Mutations in a minibinder against a PemK/MazF family toxin

The target was a type II toxin-antitoxin system PemK/MazF family toxin from Candidatus Nitrosotenuis sp. DW1.

Target sequence: MKKRVPKFEIRFEPGTIVHVSGGKFPGQEEQDHFYLIISEYSKIPANDTFICLPITSWESDDPFMIKINYNDLERGNLRKPSQVICDNIFTFLKEDVDSEKDKVTPIFYSKVTKLLKEKILKI

Starting binder: MSRLQQLLIRLRLLIRSGNFSDDVLLRLLRQFRRALRRRRKKGGNKKAKKLLRYADRFSSFFQRYRRSASSSDKRRFYFALNYFFFFLYRLLRQ

Computed backbone of the complex, before any changes:
């Protein structure tokens, strides 16, 4: 059984995969409520939001999507083939997260940050 | 760098700060609307037209959140902001 993190212990660190209630957008399936956190952990008192990328079970050859393989996960808690949508940068309230599901490996996280830097944000 | 890209960077920095000055955000939204109108005229861009509608919706939810300061309205504001970003990134991707 995979370890479950209590809601109050979620640190919102980059590379964390969380479940967000009510976060449905165009290009997401109805069941796609997982997000990869890309914002830095902040000690600033007004820090009640985080920045993230959606994760979808939808398969695509889109150059801005990065496939998550089982070996890219520290806990193996995603049961479906999944991809990170790197050109959809979202902000949510921390209070709307109901669980932490997984973390990606540092190597996988570096792939995401490289794509963000080189193709999305450097423009 | 295009004007829309410059405005996007400014909006991301504003959001990253975690605090919004009402006047700063509204002025930035007006600049977005101006830039989108120019782009729409230039090429009849359907994506720019759609993005103007989402800018209107984003602005409406921001003003609602301003008045209420409730968590529910804050959530709706960020949801509308995320829709705006979704379509803005798609426009800039072209």
């Amino acid at each position: 059984m995979k370890k479950r993190v209590p809601k109050f212990e979620i640190r919102f660190e980059p590379g964390t995969i969380v479940h967000v209630s009510g976060g449905k957008f165009p290009g997401q399936e109805e069941q796609d409520h997982f997000y990869l956190i890309i914002s830095e952990y902040s000690k600033i008192p007004a820090n009640d939001t985080f920045i993230c990328l959606p994760i979808t079970s939808w398969e695509s050859d889109d150059p801005f999507m990065i496939k998550i393989n089982y070996n890219d996960l520290e806990r193996g808690n995603l049961r479906k083939p999944s991809q990170v949508i790197c050109d959809n940068i979202f902000t949510f309230l921390k209070e709307d997260v109901d669980s932490e599901k997984d973390k990606v490996t540092p190597i996988f996280y570096s792939k995401v940050t490289k794509l963000l830097k080189e193709k999305i944000l450097k423009i | 760098m295009s004007r829309l890209q410059q405005l996007l960077i400014r909006l991301r920095l504003l959001i990253r700060s975690g605090n919004f000055s009402d006047d700063v955000l509204l002025r930035l939204l007006r600049q977005f609307r101006r830039a989108l109108r120019r782009r729409r005229k230039k090429g009849g861009n359907k994506k720019a037209k759609k993005l103007l509608r989402y800018a209107d919706r984003f602005s409406s939810f921001f003003q609602r959140y301003r008045r209420s300061a409730s968590s529910s309205d804050k959530r709706r504001f960020y949801f509308a902001l995320n829709y705006f970003f979704f379509f803005l990134y798609r426009l800039l991707r072209q």

All structures and changes in binding were computed, not measured.

Mutant 1. R93M replaced an arginine in binder helix 4 that formed salt bridges with target D62 and D87 and lay against F64. The variant's predicted affinity fell sharply. It could not be placed reliably on the target, probably because uncharged methionine cannot pair with those loop aspartates.

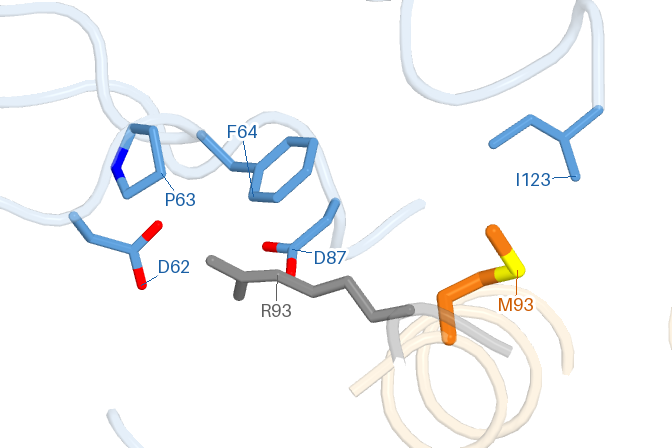
R93M overlaid on the earlier pose near target D62, F64 and D87, with the old side chain gray, the new one orange and target residues blue. Dashes in these pictures mark polar contacts in a single prediction; some don't hold up in repeat predictions, and the text doesn't count them.

Mutant 2. F79R removed a helix 4 ring that rested on target F25. Against the running best, the variant won on predicted affinity and was carried forward. R79 formed a salt bridge with target D96, hydrogen-bonded to the S21 and G22 backbone and touched F92. A long, charged side chain apparently suited this partly polar patch.

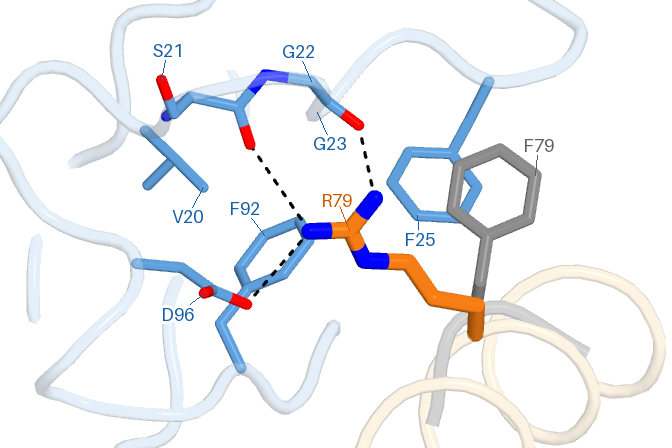
F79R beside target S21, G22, F25, F92 and D96.

Mutant 3. N82L changed a helix 4 asparagine that touched target F90 and hydrogen-bonded to the backbone of T91. The model estimated that binding was greatly diminished, and it found no dependable pose. Leucine is similar in size but cannot make that bond, which likely anchored the helix to the target strand.

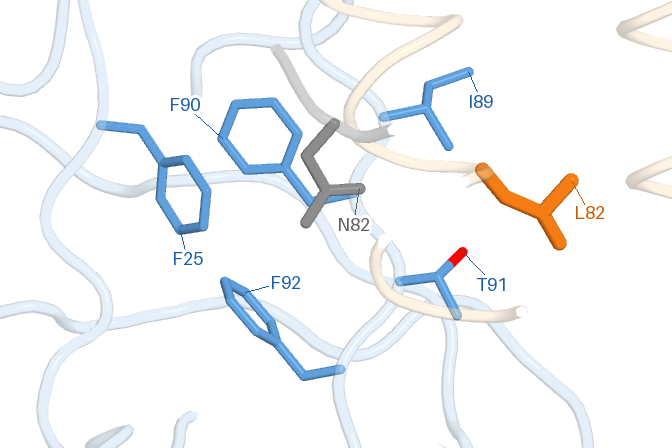
N82L overlaid on the earlier pose near target F90 and T91.

Mutant 4. N82M and R93N together replaced the binder's partners for the target T91 backbone and for D62 and D87. They made for a much worse predicted binder, with no trustworthy placement. Methionine lacks the amide and asparagine lacks the charge and reach, so either loss could have been responsible.

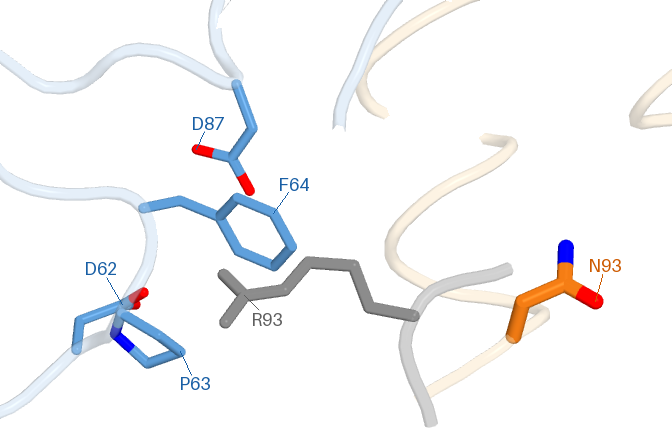
R93N overlaid on the earlier pose near target D62, F64 and D87.

Mutant 5. N82M alone altered the contact with target F90 and T91. Predicted affinity decreased steeply, and the pose was again uncertain. This mutation was therefore damaging even with binder R93 intact, and flexible hydrophobic bulk seemed no substitute for the hydrogen bond.

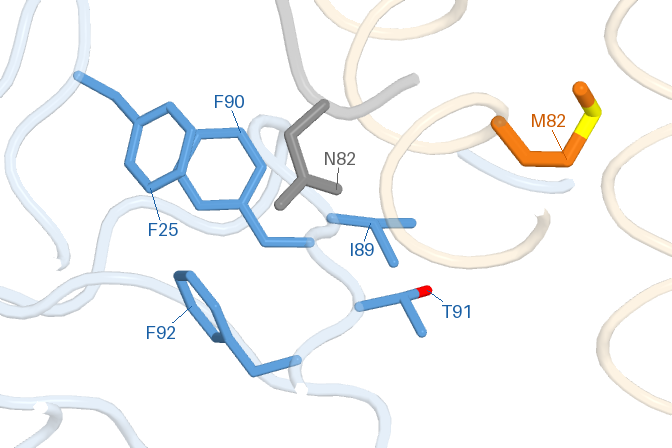
N82M overlaid on the earlier pose near target F90 and T91.

Mutant 6. N82D put a charge at the target T91 contact, while R93A removed the arginine facing D62 and D87. Against the running best, the variant lost heavily on predicted affinity and had no convincing pose. Aspartate keeps asparagine's shape but cannot donate a hydrogen bond, although the lost salt bridges alone might explain the result.

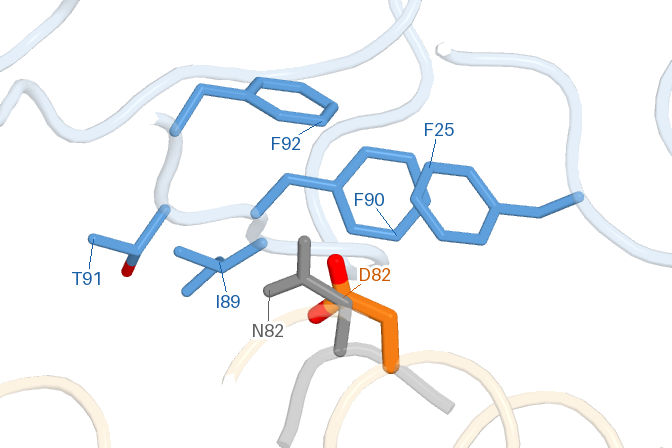
N82D near target F90 and T91.

Mutant 7. Q5Y and R12L changed binder helix 1, where Q5 grazed target K122 and R12 touched I89 and hydrogen-bonded to its backbone. The model estimated that the pair boosted binding, and both were kept. Y5 lay against target K122, L12 stayed on I89, and binder I15 reached target T91, while binder R79 lost its backbone bonds and F92 contact. Added hydrophobic packing plausibly outweighed the lost hydrogen bonds, though neither mutation was tested alone.

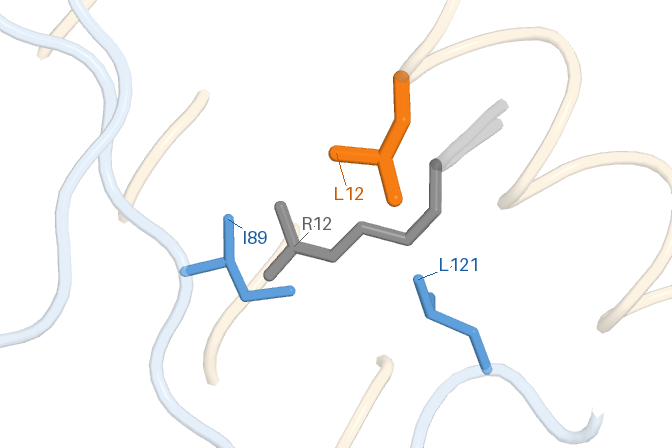
R12L beside target I89 and L121.

Mutant 8. R16H replaced a helix 1 arginine that only brushed target I51. It made for a worse predicted binder. H16 sat against target S39 and I51, so the contacts did not explain the decline.

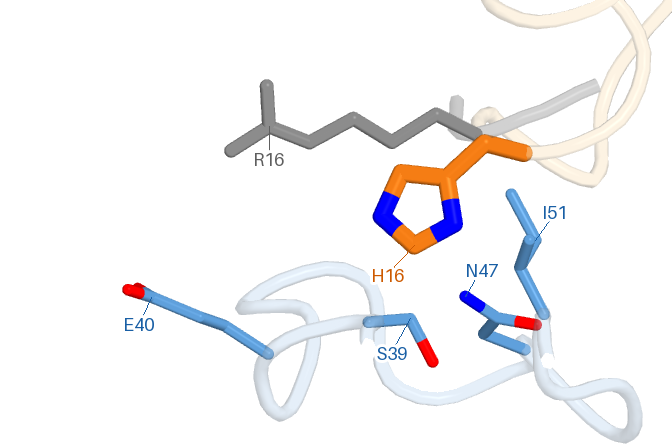
R16H near target S39, E40, N47 and I51.

Mutant 9. L8T changed a helix 1 residue with no stable target contact, and Y78L replaced a helix 4 ring lying on target T49, T91 and L93. Predicted affinity increased, and this variant became the running best. T8 stayed clear of the target, L78 exchanged T49 for F92, and binder I15 gained target I51. The smaller leucine may have seated better on the strand, but a contribution from T8 could not be excluded.

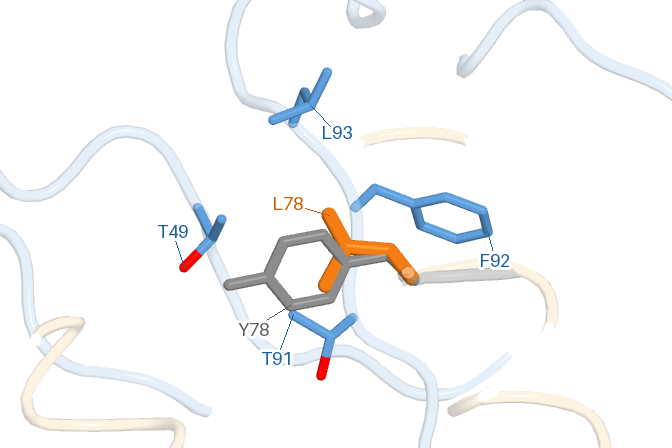
Y78L among target T49, T91, F92 and L93.

Mutant 10. R16H was paired with S17A; R16 skimmed target N47 and I51, and S17 had no lasting contact. Against the running best, the variant lost badly on predicted affinity. H16 met target S39 and I51, A17 grazed N47, and binder I15 came away from I51 and T91. Disturbed helix 1 packing was a possible cause.

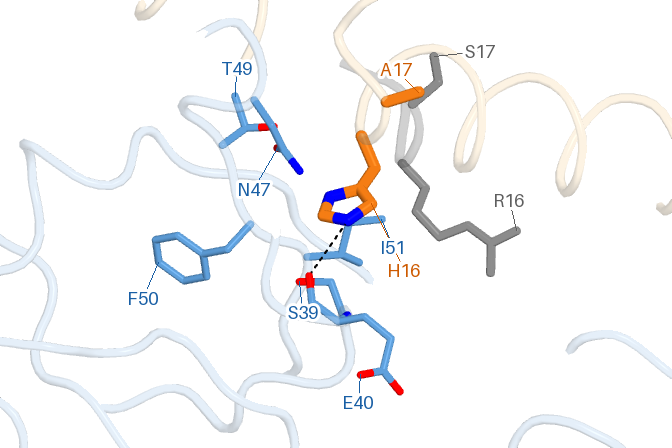
R16H and S17A near target S39, N47 and I51.

Mutant 11. F87Y added a hydroxyl to a helix 4 ring resting on target P26. The model estimated that binding was essentially unchanged, and F87 was retained. Y87 had no persistent contact, while the binder R16 backbone gained a hydrogen bond to target N47. Either these changes offset each other or this P26 contact mattered little.

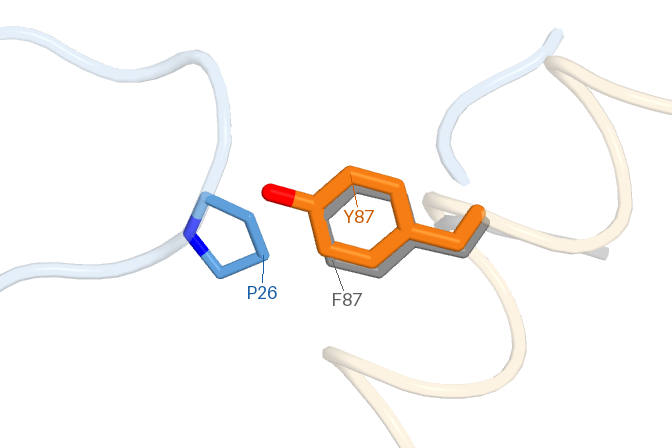
F87Y near target P26.

Mutant 12. R16H again replaced the arginine near target N47 and I51, now with R34A at a helix 2 position that had no regular target contact. The pair made for a worse predicted binder. H16 touched target I51 and bonded to N47 through its backbone, while binder I15 lost I51 and A34 stayed clear. Histidine, common to all the R16H declines, was the likelier cause.

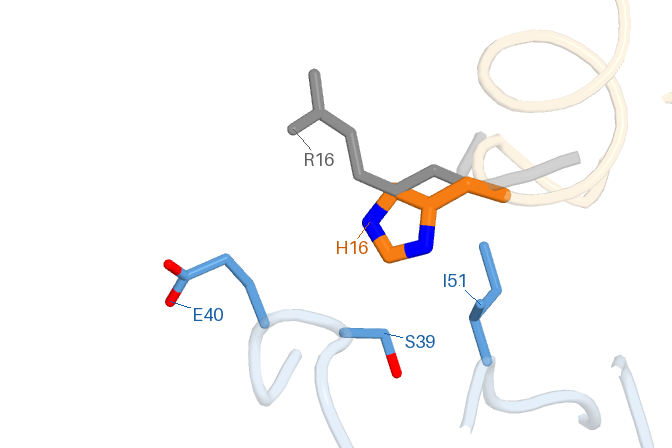
R16H near target S39, E40 and I51.

Mutant 13. L81R and Y83R changed helix 4, where L81 lightly touched target T91 and Y83 lay on F25 and P26. Predicted affinity dropped markedly. R81 hydrogen-bonded to T91, and binder R79 regained polar contacts, but R83 kept only P26. Binder I15 also lost target T91, and L78 lost F92. The polar gains apparently could not repay the lost packing, though the two mutations were not separated.

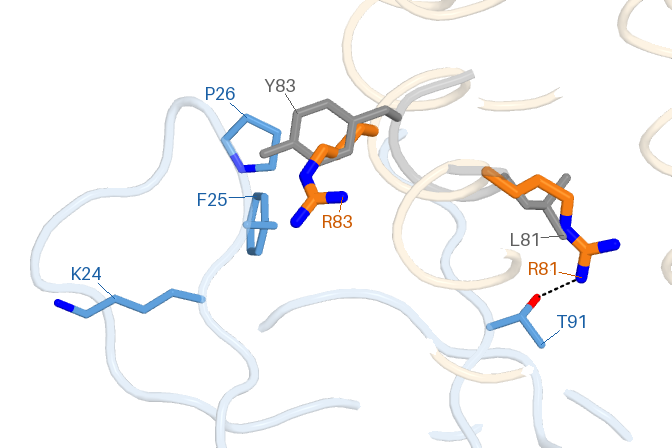
Y83R and L81R near target F25, P26 and T91.

Mutant 14. R75Y replaced a helix 4 arginine that touched target L93 and paired with E95 and D96; L78F enlarged the residue on T91, F92 and L93. Against the running best, the variant lost on predicted affinity. Y75 merely rested on D96, F78 traded F92 for T49, and the pose shifted, rearranging the helix 1 contacts. Lost salt bridges, added bulk or both may have been responsible.

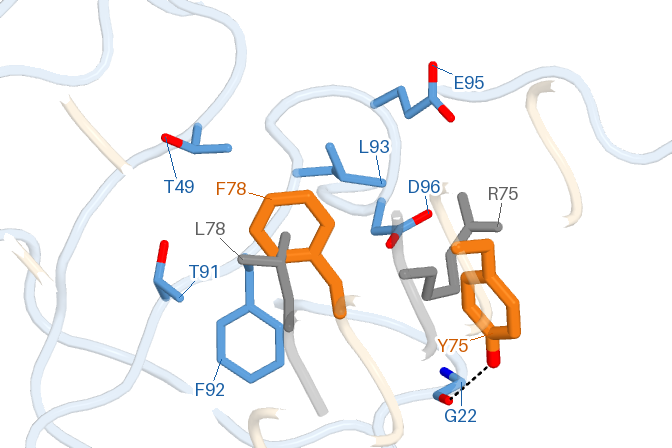
L78F and R75Y near target T91, F92, L93, E95 and D96.

Mutant 15. F85A and F87L removed helix 4 rings that brushed target I89 and rested on P26, respectively. The model estimated that binding was strongly diminished. A85 still grazed I89, L87 made no consistent contact, and binder L78 lost target F92. Since F87Y had lost P26 without a predicted penalty, F85 may have supported the binder's fold, but this was untested.

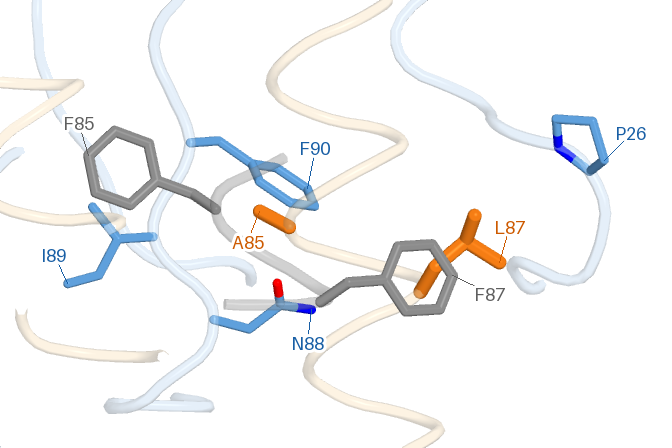
F85A and F87L near target P26, N88, I89 and F90.

Mutant 16. R16K changed the arginine skimming target N47 and I51, and R93F replaced the one paired with D62 and D87. They made for a worse predicted binder. K16 grazed target Y41 and I51, while F93 lay on F64, D87 and I120. As with R93M, hydrophobic character seemed unable to replace the salt bridges, although R16K may have contributed.

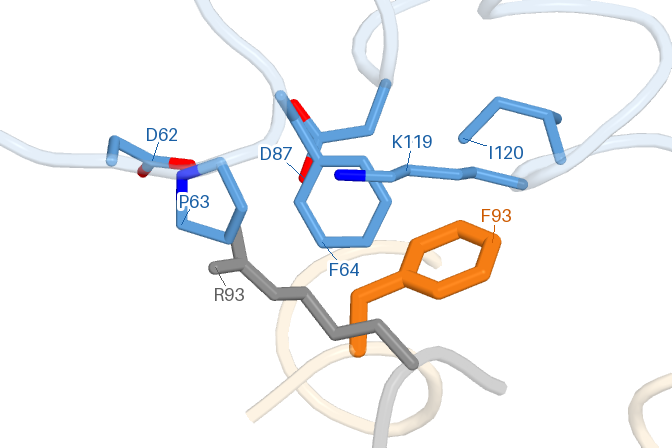
R93F near target D62, F64, D87 and I120.

The best design overall was mutant 9, carrying Q5Y, L8T, R12L, Y78L and F79R. Its predicted binding was far better than that of the starting design, and its interface was modelled with confidence.

Final binder: MSRLYQLTIRLLLLIRSGNFSDDVLLRLLRQFRRALRRRRKKGGNKKAKKLLRYADRFSSFFQRYRRSASSSDKRRFLRALNYFFFFLYRLLRQ

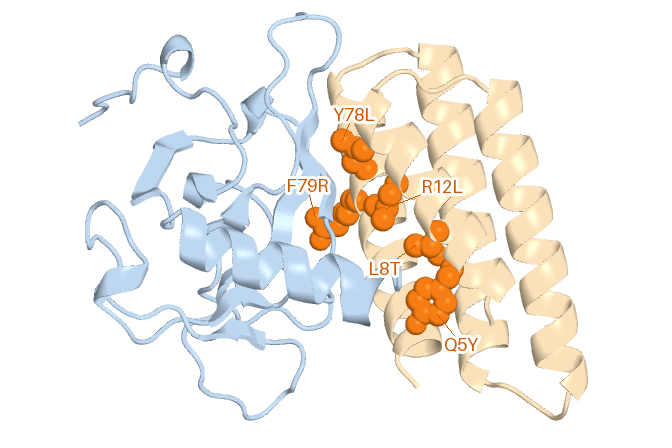
The final complex, with the target pale blue, the binder pale orange and the side chains that differ from the start as orange spheres.

The predictions favored two polar anchors on binder helix 4: asparagine at 82 for the target T91 backbone, and arginine at 93 for D62 and D87. Binder K74, R75 and R90 supplied further positive charge against target D48, E95 and D96, and D87, respectively. Arginine was preferred to phenylalanine at 79, although its polar contacts came and went, and it rested on target F25 in the final model.

Around these anchors, the favored designs offered hydrophobic packing. Binder L78 covered target T91 to L93, and aromatic Y83 and F86 lay on the F25 to G27 loop, with phenylalanine or tyrosine tolerated at 87. On helix 1, Y5 met target L121 and K122, L12 met I89, and I15 met I51 and T91. The predictions argued most directly against hydrophobic replacements for N82, loss of the charge at 93 and histidine at 16. On the evidence of paired mutations only, they also disfavored arginines at 81 and 83, rings at 75 and 78, and smaller side chains at 85 and 87.